Interviewer: A tryptophan sits among leucines and a phenylalanine on one helix of our target, a DUF1569 domain-containing protein from Flavobacteriaceae. The binder is a 67-residue miniprotein.

Target sequence: MSNKQLDLINQQLVKIENHIPQINLIKTKASKASIGWHLDHSLKVFNAVCTATIQSNPKDYKWALNFWRTLLFKLNYIPRGKAKAPKYVLPPENIKENDIRNQLKTAKSNLSALQNLPKTSFFKHFIFGKLNKKQTLRFLRMHTHHHLKIIAKIE

Starting binder: SLQEEFLRLYRQLSAAKARLEASGGGDEEASRELRRLFREFDRLFAEYVREVKARRGSSDDDDDFFL

Folding the sequences together gives this model.
Amino acid sequence: MSNKQLDLINQQLVKIENHIPQINLIKTKASKASIGWHLDHSLKVFNAVCTATIQSNPKDYKWALNFWRTLLFKLNYIPRGKAKAPKYVLPPENIKENDIRNQLKTAKSNLSALQNLPKTSFFKHFIFGKLNKKQTLRFLRMHTHHHLKIIAKIE
Amino acid sequence: SLQEEFLRLYRQLSAAKARLEASGGGDEEASRELRRLFREFDRLFAEYVREVKARRGSSDDDDDFFL
């Protein structure tokens, strides 16, 4: 199961790389943000989540029932909307191709590091609560898929 | 309550998805219903997230992150 999520995530990182030449493309019917925005945001989220999981103390993990995690994971869905992301995952006004490529290199390294973590390494999401290693991998796949789906409507 | 609204939406979404899958993707009514239901879900969820962020303040120091 975890190998399946890892395979899917690796395929998503290839898709991110393949869209880098389209960094400035925008189609307002599909999104108010450019392809570059979605690429940069997806990688910032990816790397921030990986960093938090790597830095967690696995002994602090405590499973808890979470309504939103249960609901949205069962739907396999990340809502589209106007809710703002935290500042540290917001793309800059001028999104540069090289910055995306560097974040992609970091994401590949982080994904490799994530695989070696204890099962109860975790990331704390303000909606979903604490996500253990397996749930974190599923979240990364769902979130990346969400933005790649928007990018596909732009291109 | 808000949770009750989302559980109702979840049931309706699940039913429409099952109809669409059973039809091999050809059920136009189920497809339209899914789009309407996801738009409503997105709207309500955005309102909920704004309320949660307002209760925690504007600082990222108090949050993990919304994604």
């Amino acid at each position: 199961m975890s190998n399946k999520q890892l395979d899917l995530i690796n395929q998503q990182l290839v898709k991110i790389e393949n869209h880098i030449p389209q960094i400035n493309l925008i189609k307002t019917k599909a999104s108010k943000a450019s392809i570059g925005w979605h690429l940069d945001h997806s990688l910032k989220v990816f790397n921030a989540v990986c960093t938090a999981t790597i830095q967690s103390n696995p002994k602090d993990y405590k499973w808890a029932l979470n309504f939103w995690r249960t609901l949205l994971f069962k739907l396999n869905y990340i809502p589209r909307g106007k809710a703002k992301a935290p500042k540290y995952v917001l793309p800059p006004e001028n999104i540069k191709e090289n910055d995306i490529r560097n974040q992609l290199k970091t994401a590949k390294s982080n994904l490799s590091a994530l695989q070696n973590l204890p099962k109860t390494s975790f990331f704390k999401h303000f909606i979903f609560g604490k996500l253990n290693k397996k749930q974190t991998l599923r979240f990364l796949r769902m979130h990346t898929h969400h933005h790649l789906k928007i990018i596909a409507k732009i291109e | 309550s808000l949770q009750e609204e989302f559980l109702r939406l979840y049931r309706q979404l699940s039913a429409a998805k099952a109809r669409l899958e059973a039809s091999g993707g050809g059920d136009e009514e189920a497809s339209r219903e899914l789009r309407r239901l996801f738009r409503e879900f997105d709207r309500l969820f955005a309102e909920y997230v704004r309320e949660v962020k307002a209760r925690r303040g504007s600082s990222d120091d108090d949050d993990d992150f919304f994604l």

How do they meet?

Designer: Two binder helices lie against the target's Trp68, Leu71, Leu72, Leu75 and nearby loops, while an acidic tail with a hydrophobic tip reaches toward target Tyr88 and Phe123. None of these binders has been made or tested, so all structures and outcomes are predictions. Each candidate is compared with its parent, the best design so far.

Interviewer: What does R56K do?

Designer: Binder Arg56, on the second helix, rests against target Phe126. The swap is predicted to be harmless, and the parent stays. Lysine only grazes the ring, suggesting that this contact contributes little.

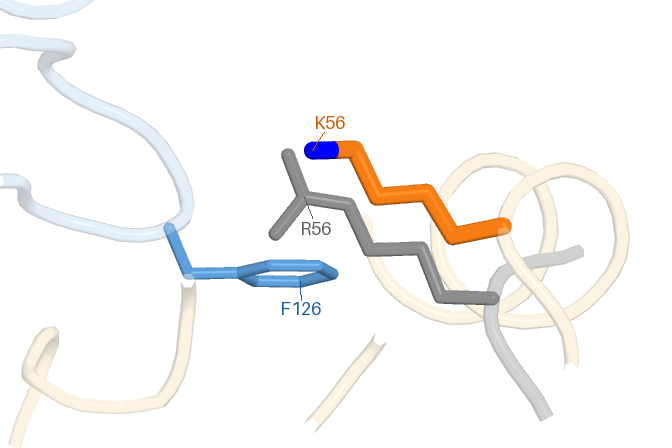
R56K beside target Phe126, with the old side chain gray, the new one orange and target residues blue. In every panel, a dashed line is a polar contact in that particular model; the discussion ignores those that don't recur across predictions.

Interviewer: And F38M+D64E?

Designer: Phe38, on the second helix, meets target Tyr77, and Asp64, in the tail, meets target Lys124 and His125. The pair is predicted to be harmful and is dropped. Methionine keeps the Tyr77 contact, but Glu64 only brushes target Pro86 and Tyr88, and binder Lys53 leaves Phe126. Either swap could be responsible.

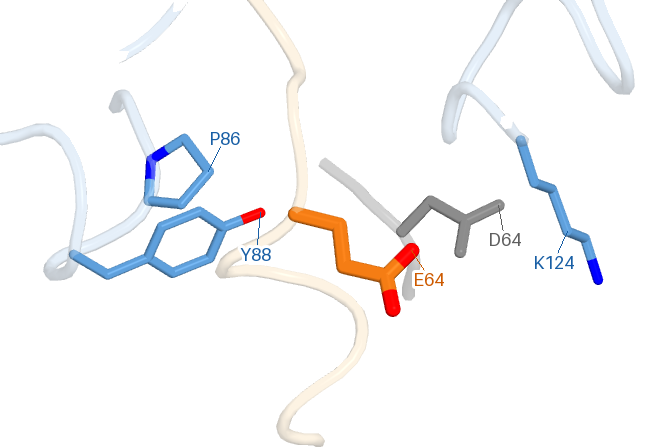
D64E near target Pro86, Tyr88 and Lys124, with the old binder overlaid on the new pose.

Interviewer: What about F41Q?

Designer: The binder's Phe41 nestles among target Leu71, Leu72, Leu75 and Pro79. Glutamine here is predicted to be very harmful, leaving the binder without a reliable placement. A polar amide is probably a poor substitute for a large ring in such greasy surroundings.

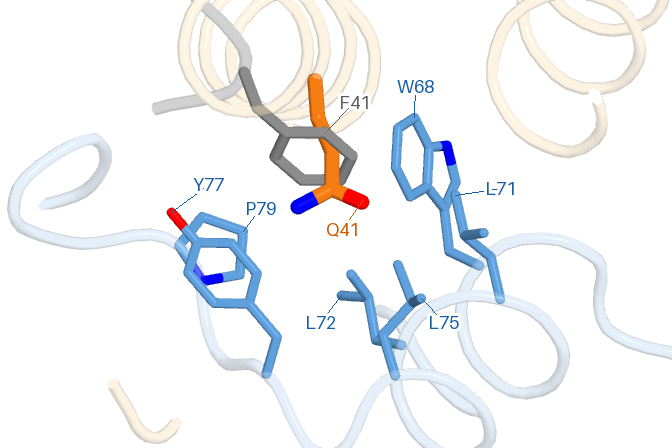
F41Q amid target Leu71, Leu72, Leu75 and Pro79.

Interviewer: How does Y10W fare?

Designer: Tyr10, on the first helix, lies against target Leu71, Lys74 and Leu75. The prediction is that tryptophan is severely harmful. It touches the same three residues, so the contacts don't explain the loss, though the larger ring may fit awkwardly.

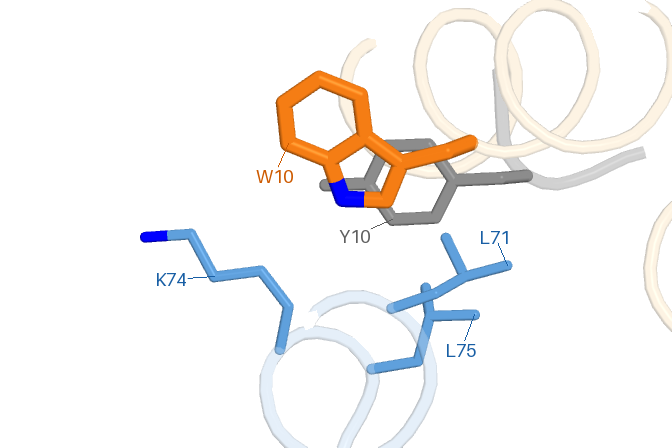
Y10W against target Leu71, Lys74 and Leu75.

Interviewer: Suppose we take F41E+D42N.

Designer: Besides Phe41 in its leucine patch, this changes Asp42, which touches target Pro79 and Arg80 and hydrogen-bonds to Tyr77 and the Arg80 backbone. Together they are predicted to be highly harmful. No dependable pose emerges. Burying a charge among leucines is likely costly, and could mask whatever the asparagine does.

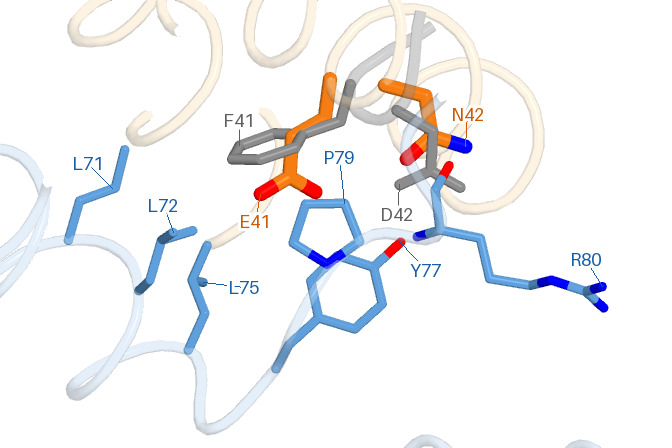
F41E+D42N near target Leu72, Leu75, Tyr77, Pro79 and Arg80.

Interviewer: What happens at the tail's tip with F66L+L67Q?

Designer: Binder Phe66 touches target Ala83 and Lys84, while Leu67 skims Ile78, His125, Phe139 and His143. This candidate is predicted to be harmless, without displacing the parent. Leu66 moves to target Ile78, His125 and Phe128. Gln67 hydrogen-bonds through its backbone to His41 and His147, and also bonds to the Pro79 backbone. The tip seems able to settle in several comparable ways.

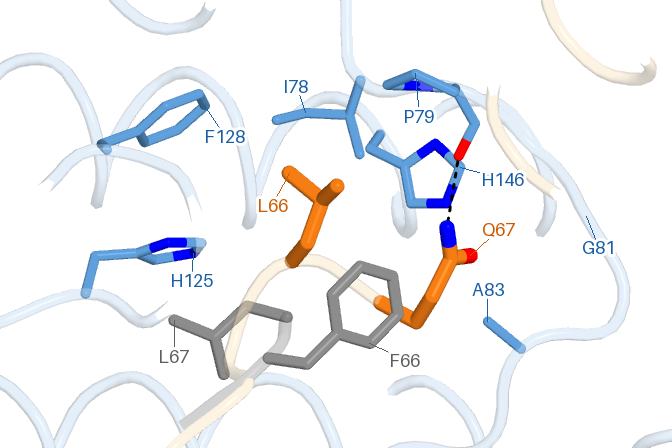
F66L+L67Q near target Ile78, Pro79, His125 and Phe128.

Interviewer: And F66V alone?

Designer: That removes the ring lying on target Ala83 and Lys84. It too is predicted to be harmless, with no gain to keep. Valine makes only a glancing contact with target Phe126, so the ring appears dispensable.

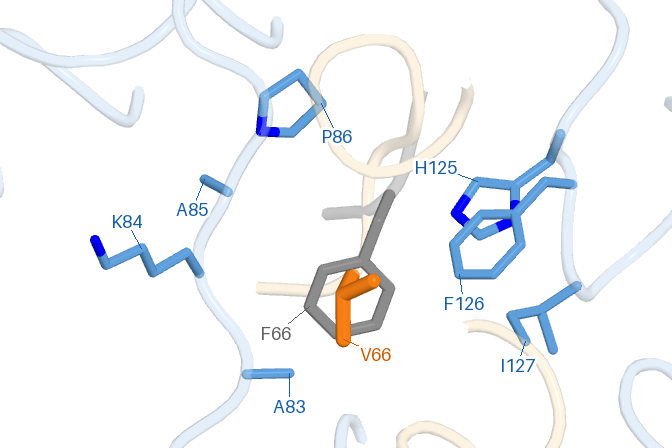
F66V near target Ala83, Lys84 and Phe126.

Interviewer: Where does Y10Q+L67A lead?

Designer: It replaces the tyrosine on target Leu71, Lys74 and Leu75, and the loosely held terminal leucine. The combination is predicted to be harmful, so the parent stands. Gln10 keeps those neighbors and the Ala67 backbone bonds to target His143. However, binder Phe6 loses target Phe67, and binder Phe45 loses Leu72 and Ile127. I suspect that removing the tyrosine disturbs helix packing, but the swaps aren't separated.

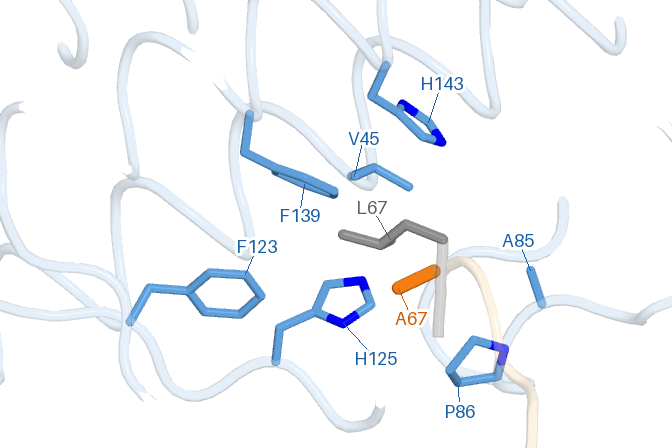
L67A near target His125, Phe139 and His143.

Interviewer: What about L13I?

Designer: Leu13, on the first helix, touches target Leu75. Isoleucine is predicted to be helpful, and this candidate becomes the parent. It still meets Leu75, while binder Phe41 and Asp42 gain packing against target Tyr77. Branching closer to the backbone may adjust the fit, although those gains also appear in unsuccessful candidates and can't be the whole explanation.

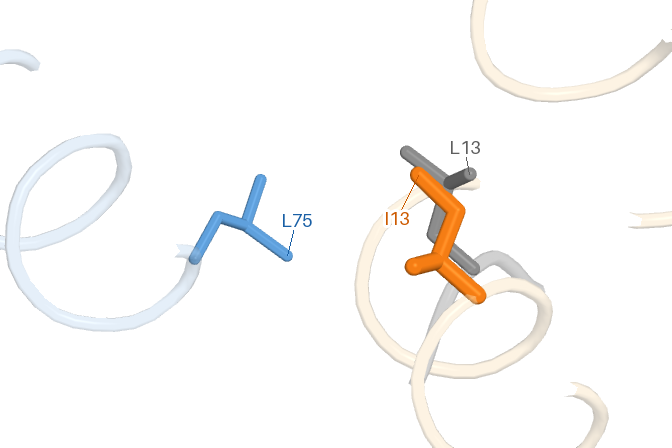
L13I beside target Leu75.

Interviewer: Does D61E+D63E change anything?

Designer: In the tail, Asp61 has no consistent partner and Asp63 leans on target Phe126. Lengthening both is predicted to be harmless, and the parent is unchanged. Glu61 brushes target Pro86 and Tyr88, and Glu63 stays on Phe126. Side-chain length seems unimportant along this probably flexible stretch.

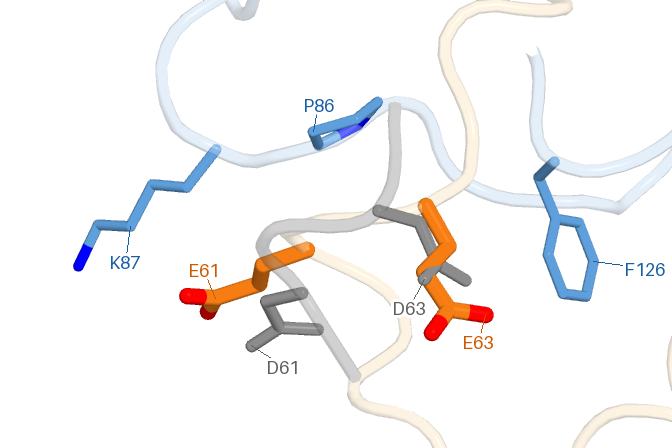
D61E+D63E near target Pro86, Lys87 and Phe126.

Interviewer: And I13V+F41V?

Designer: Ile13 touches target Leu75, and Phe41 now spans Leu71, Leu72, Leu75, Tyr77 and Pro79. Shrinking both is predicted to be harmful, and neither is kept. Val13 retains its contact, but Val41 reaches only Tyr77. That suggests position 41 needs bulk as well as hydrophobicity, though Val13 may share the blame.

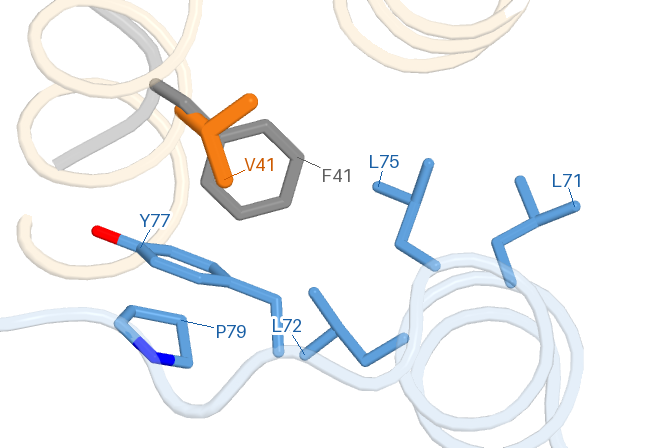
F41V facing target Leu71, Leu72, Leu75, Tyr77 and Pro79.

Interviewer: How about F45W+L67N?

Designer: Phe45, on the second helix, sits against target Trp68, Leu72, Pro79 and Ile127. Leu67 has only faint contacts, including target His41 and His143. The pair is predicted to be helpful and gives us a new parent. Trp45 keeps all four neighbors, the Asn67 backbone hydrogen-bonds to His41, and binder Gln3 picks up Trp68. A broader ring may fill the hydrophobic space better, and a polar tip may suit the histidines, but neither swap can claim the credit alone.

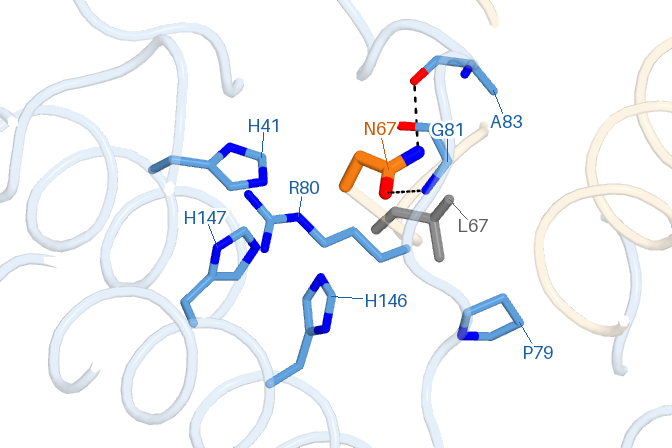
L67N near target His41, Ala83 and His147.

Interviewer: What does D63N+F66M bring?

Designer: In this parent, Asp63 grazes target Pro86 and Phe126, and Phe66 lies on Ile78 and Pro79. The swaps are predicted to be harmless but aren't adopted. Asn63 hydrogen-bonds to the target's Lys124 backbone, and Met66 meets Ile78 and Phe128. Again the tail seems to trade contacts without net benefit.

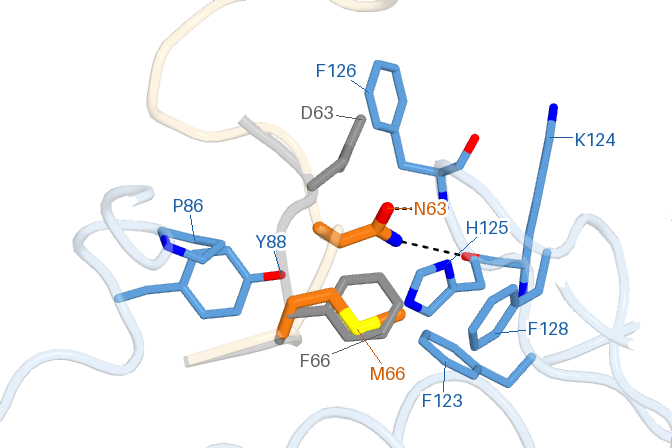
D63N+F66M near target Lys124, Phe126 and Phe128.

Interviewer: And K17R+Y48F?

Designer: Lys17, on the first helix, now only just reaches target Leu75. Tyr48, on the second, contacts target Trp68 and Ile127 and hydrogen-bonds to Trp68. This candidate is predicted to be helpful and takes over as parent. Arg17 hydrogen-bonds to the Leu75 backbone, Phe48 keeps both neighbors without the hydrogen bond, and binder Trp45 gains target Phe128. Arginine's reach could help, as could removing a hydroxyl from nonpolar surroundings; their shares are unknown.

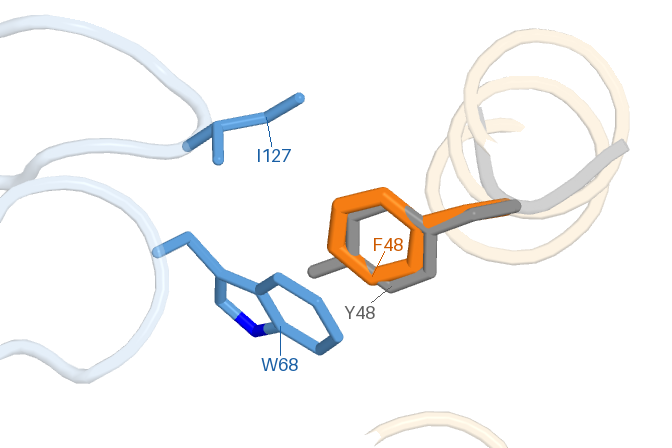
Y48F against target Trp68 and Ile127.

Interviewer: What comes of Q3V+F48V?

Designer: Gln3, early in the first helix, touches target Phe67 and Trp68, while Phe48 touches Trp68 and Ile127. Two valines are predicted to be harmless, leaving the parent in place. Val3 keeps both partners. Val48 holds only Trp68, but binder Val52 picks up Ile127, perhaps compensating for the missing ring.

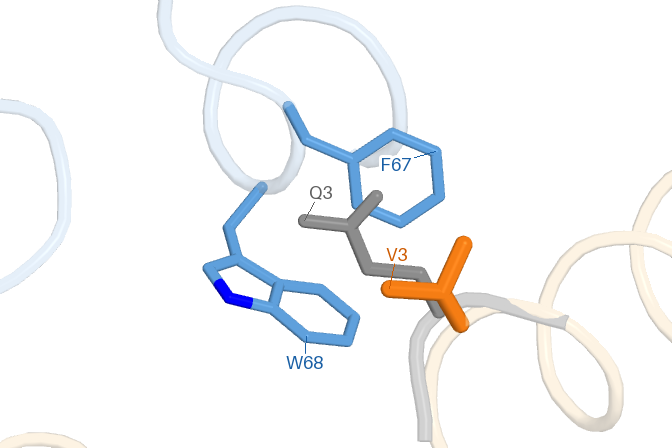
Q3V beside target Phe67 and Trp68.

Interviewer: What about D60Y+F65Y?

Designer: Asp60 skims target Pro86. Phe65 tucks among target Val45, Val49, Tyr88, Val89, Phe123 and Phe139. The change is predicted to be harmless, and we keep the parent. Tyr60 finds no lasting partner. Tyr65 retains most of the pocket, hydrogen-bonds to Tyr88 and uses its backbone to bond to His143. Lost contacts, including binder Trp45 with target Phe128, may offset those bonds.

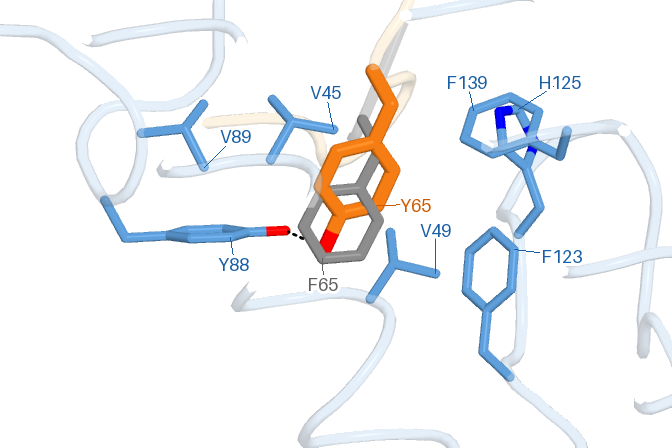
F65Y among target Val45, Val49, Tyr88, Phe123 and Phe139.

Interviewer: And F65R?

Designer: That puts a charge where the ring meets those same valines and aromatics. It is predicted to be harmless, though no improvement. Arginine keeps packing only against target Val49, while making the same hydrogen bonds to Tyr88 and His143. Those may compensate, or this pocket may matter less than its many contacts suggest.

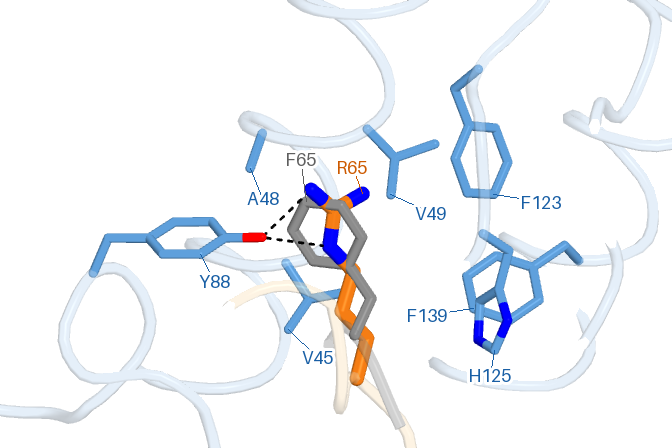
R65 of the F65R swap near target Val49, Tyr88 and His143's neighbors Phe123 and Phe139.

Interviewer: What does D64E do by itself?

Designer: Asp64 now rests on target Pro86 and Phe126. Glutamate is predicted to be harmless, and the parent remains. It keeps only Phe126. This points toward F38M as the trouble in the earlier pair, although the parent has changed since then.

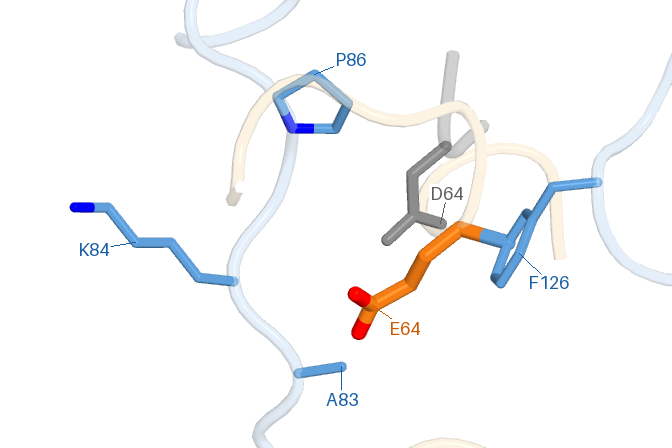
D64E near target Pro86 and Phe126.

Interviewer: Which design comes out best overall?

Designer: The one carrying L13I+K17R+F45W+Y48F+L67N. It is predicted to be far better than the start, with a confidently modelled interface.

Final binder: SLQEEFLRLYRQISAARARLEASGGGDEEASRELRRLFREFDRLWAEFVREVKARRGSSDDDDDFFN

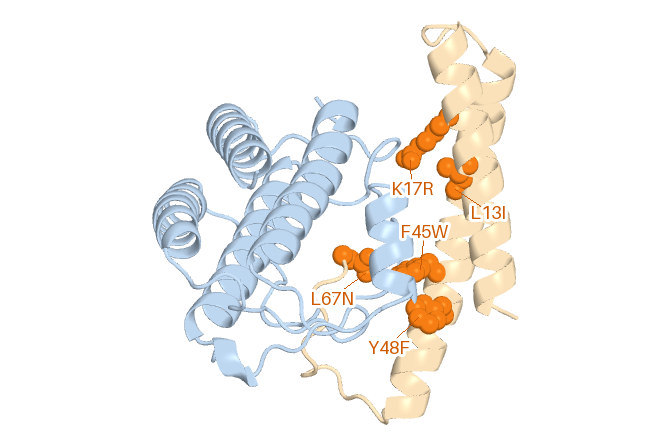
The final complex, with the target pale blue, the binder pale orange and the changed side chains as orange spheres.

Interviewer: So what does this target want from a binder?

Designer: The predictions favor hydrophobic packing from both helices around the target's Trp68, Leu71, Leu72, Leu75 and Pro79. On the binder, that means phenylalanine at 41, tyrosine at 10 and isoleucine at 13. Tryptophan at 45 with asparagine at 67 is favored as a pair, as is arginine at 17, bonding to the target backbone, with phenylalanine at 48. Phe38 and Asp42 are sensible to retain beside target Tyr77, though neither is changed alone. The tail accepts varied side chains, even at 65, so extra contacts there are no guarantee of progress. The swaps to avoid are polar, charged or small residues at 41, and tryptophan, and possibly glutamine, at 10.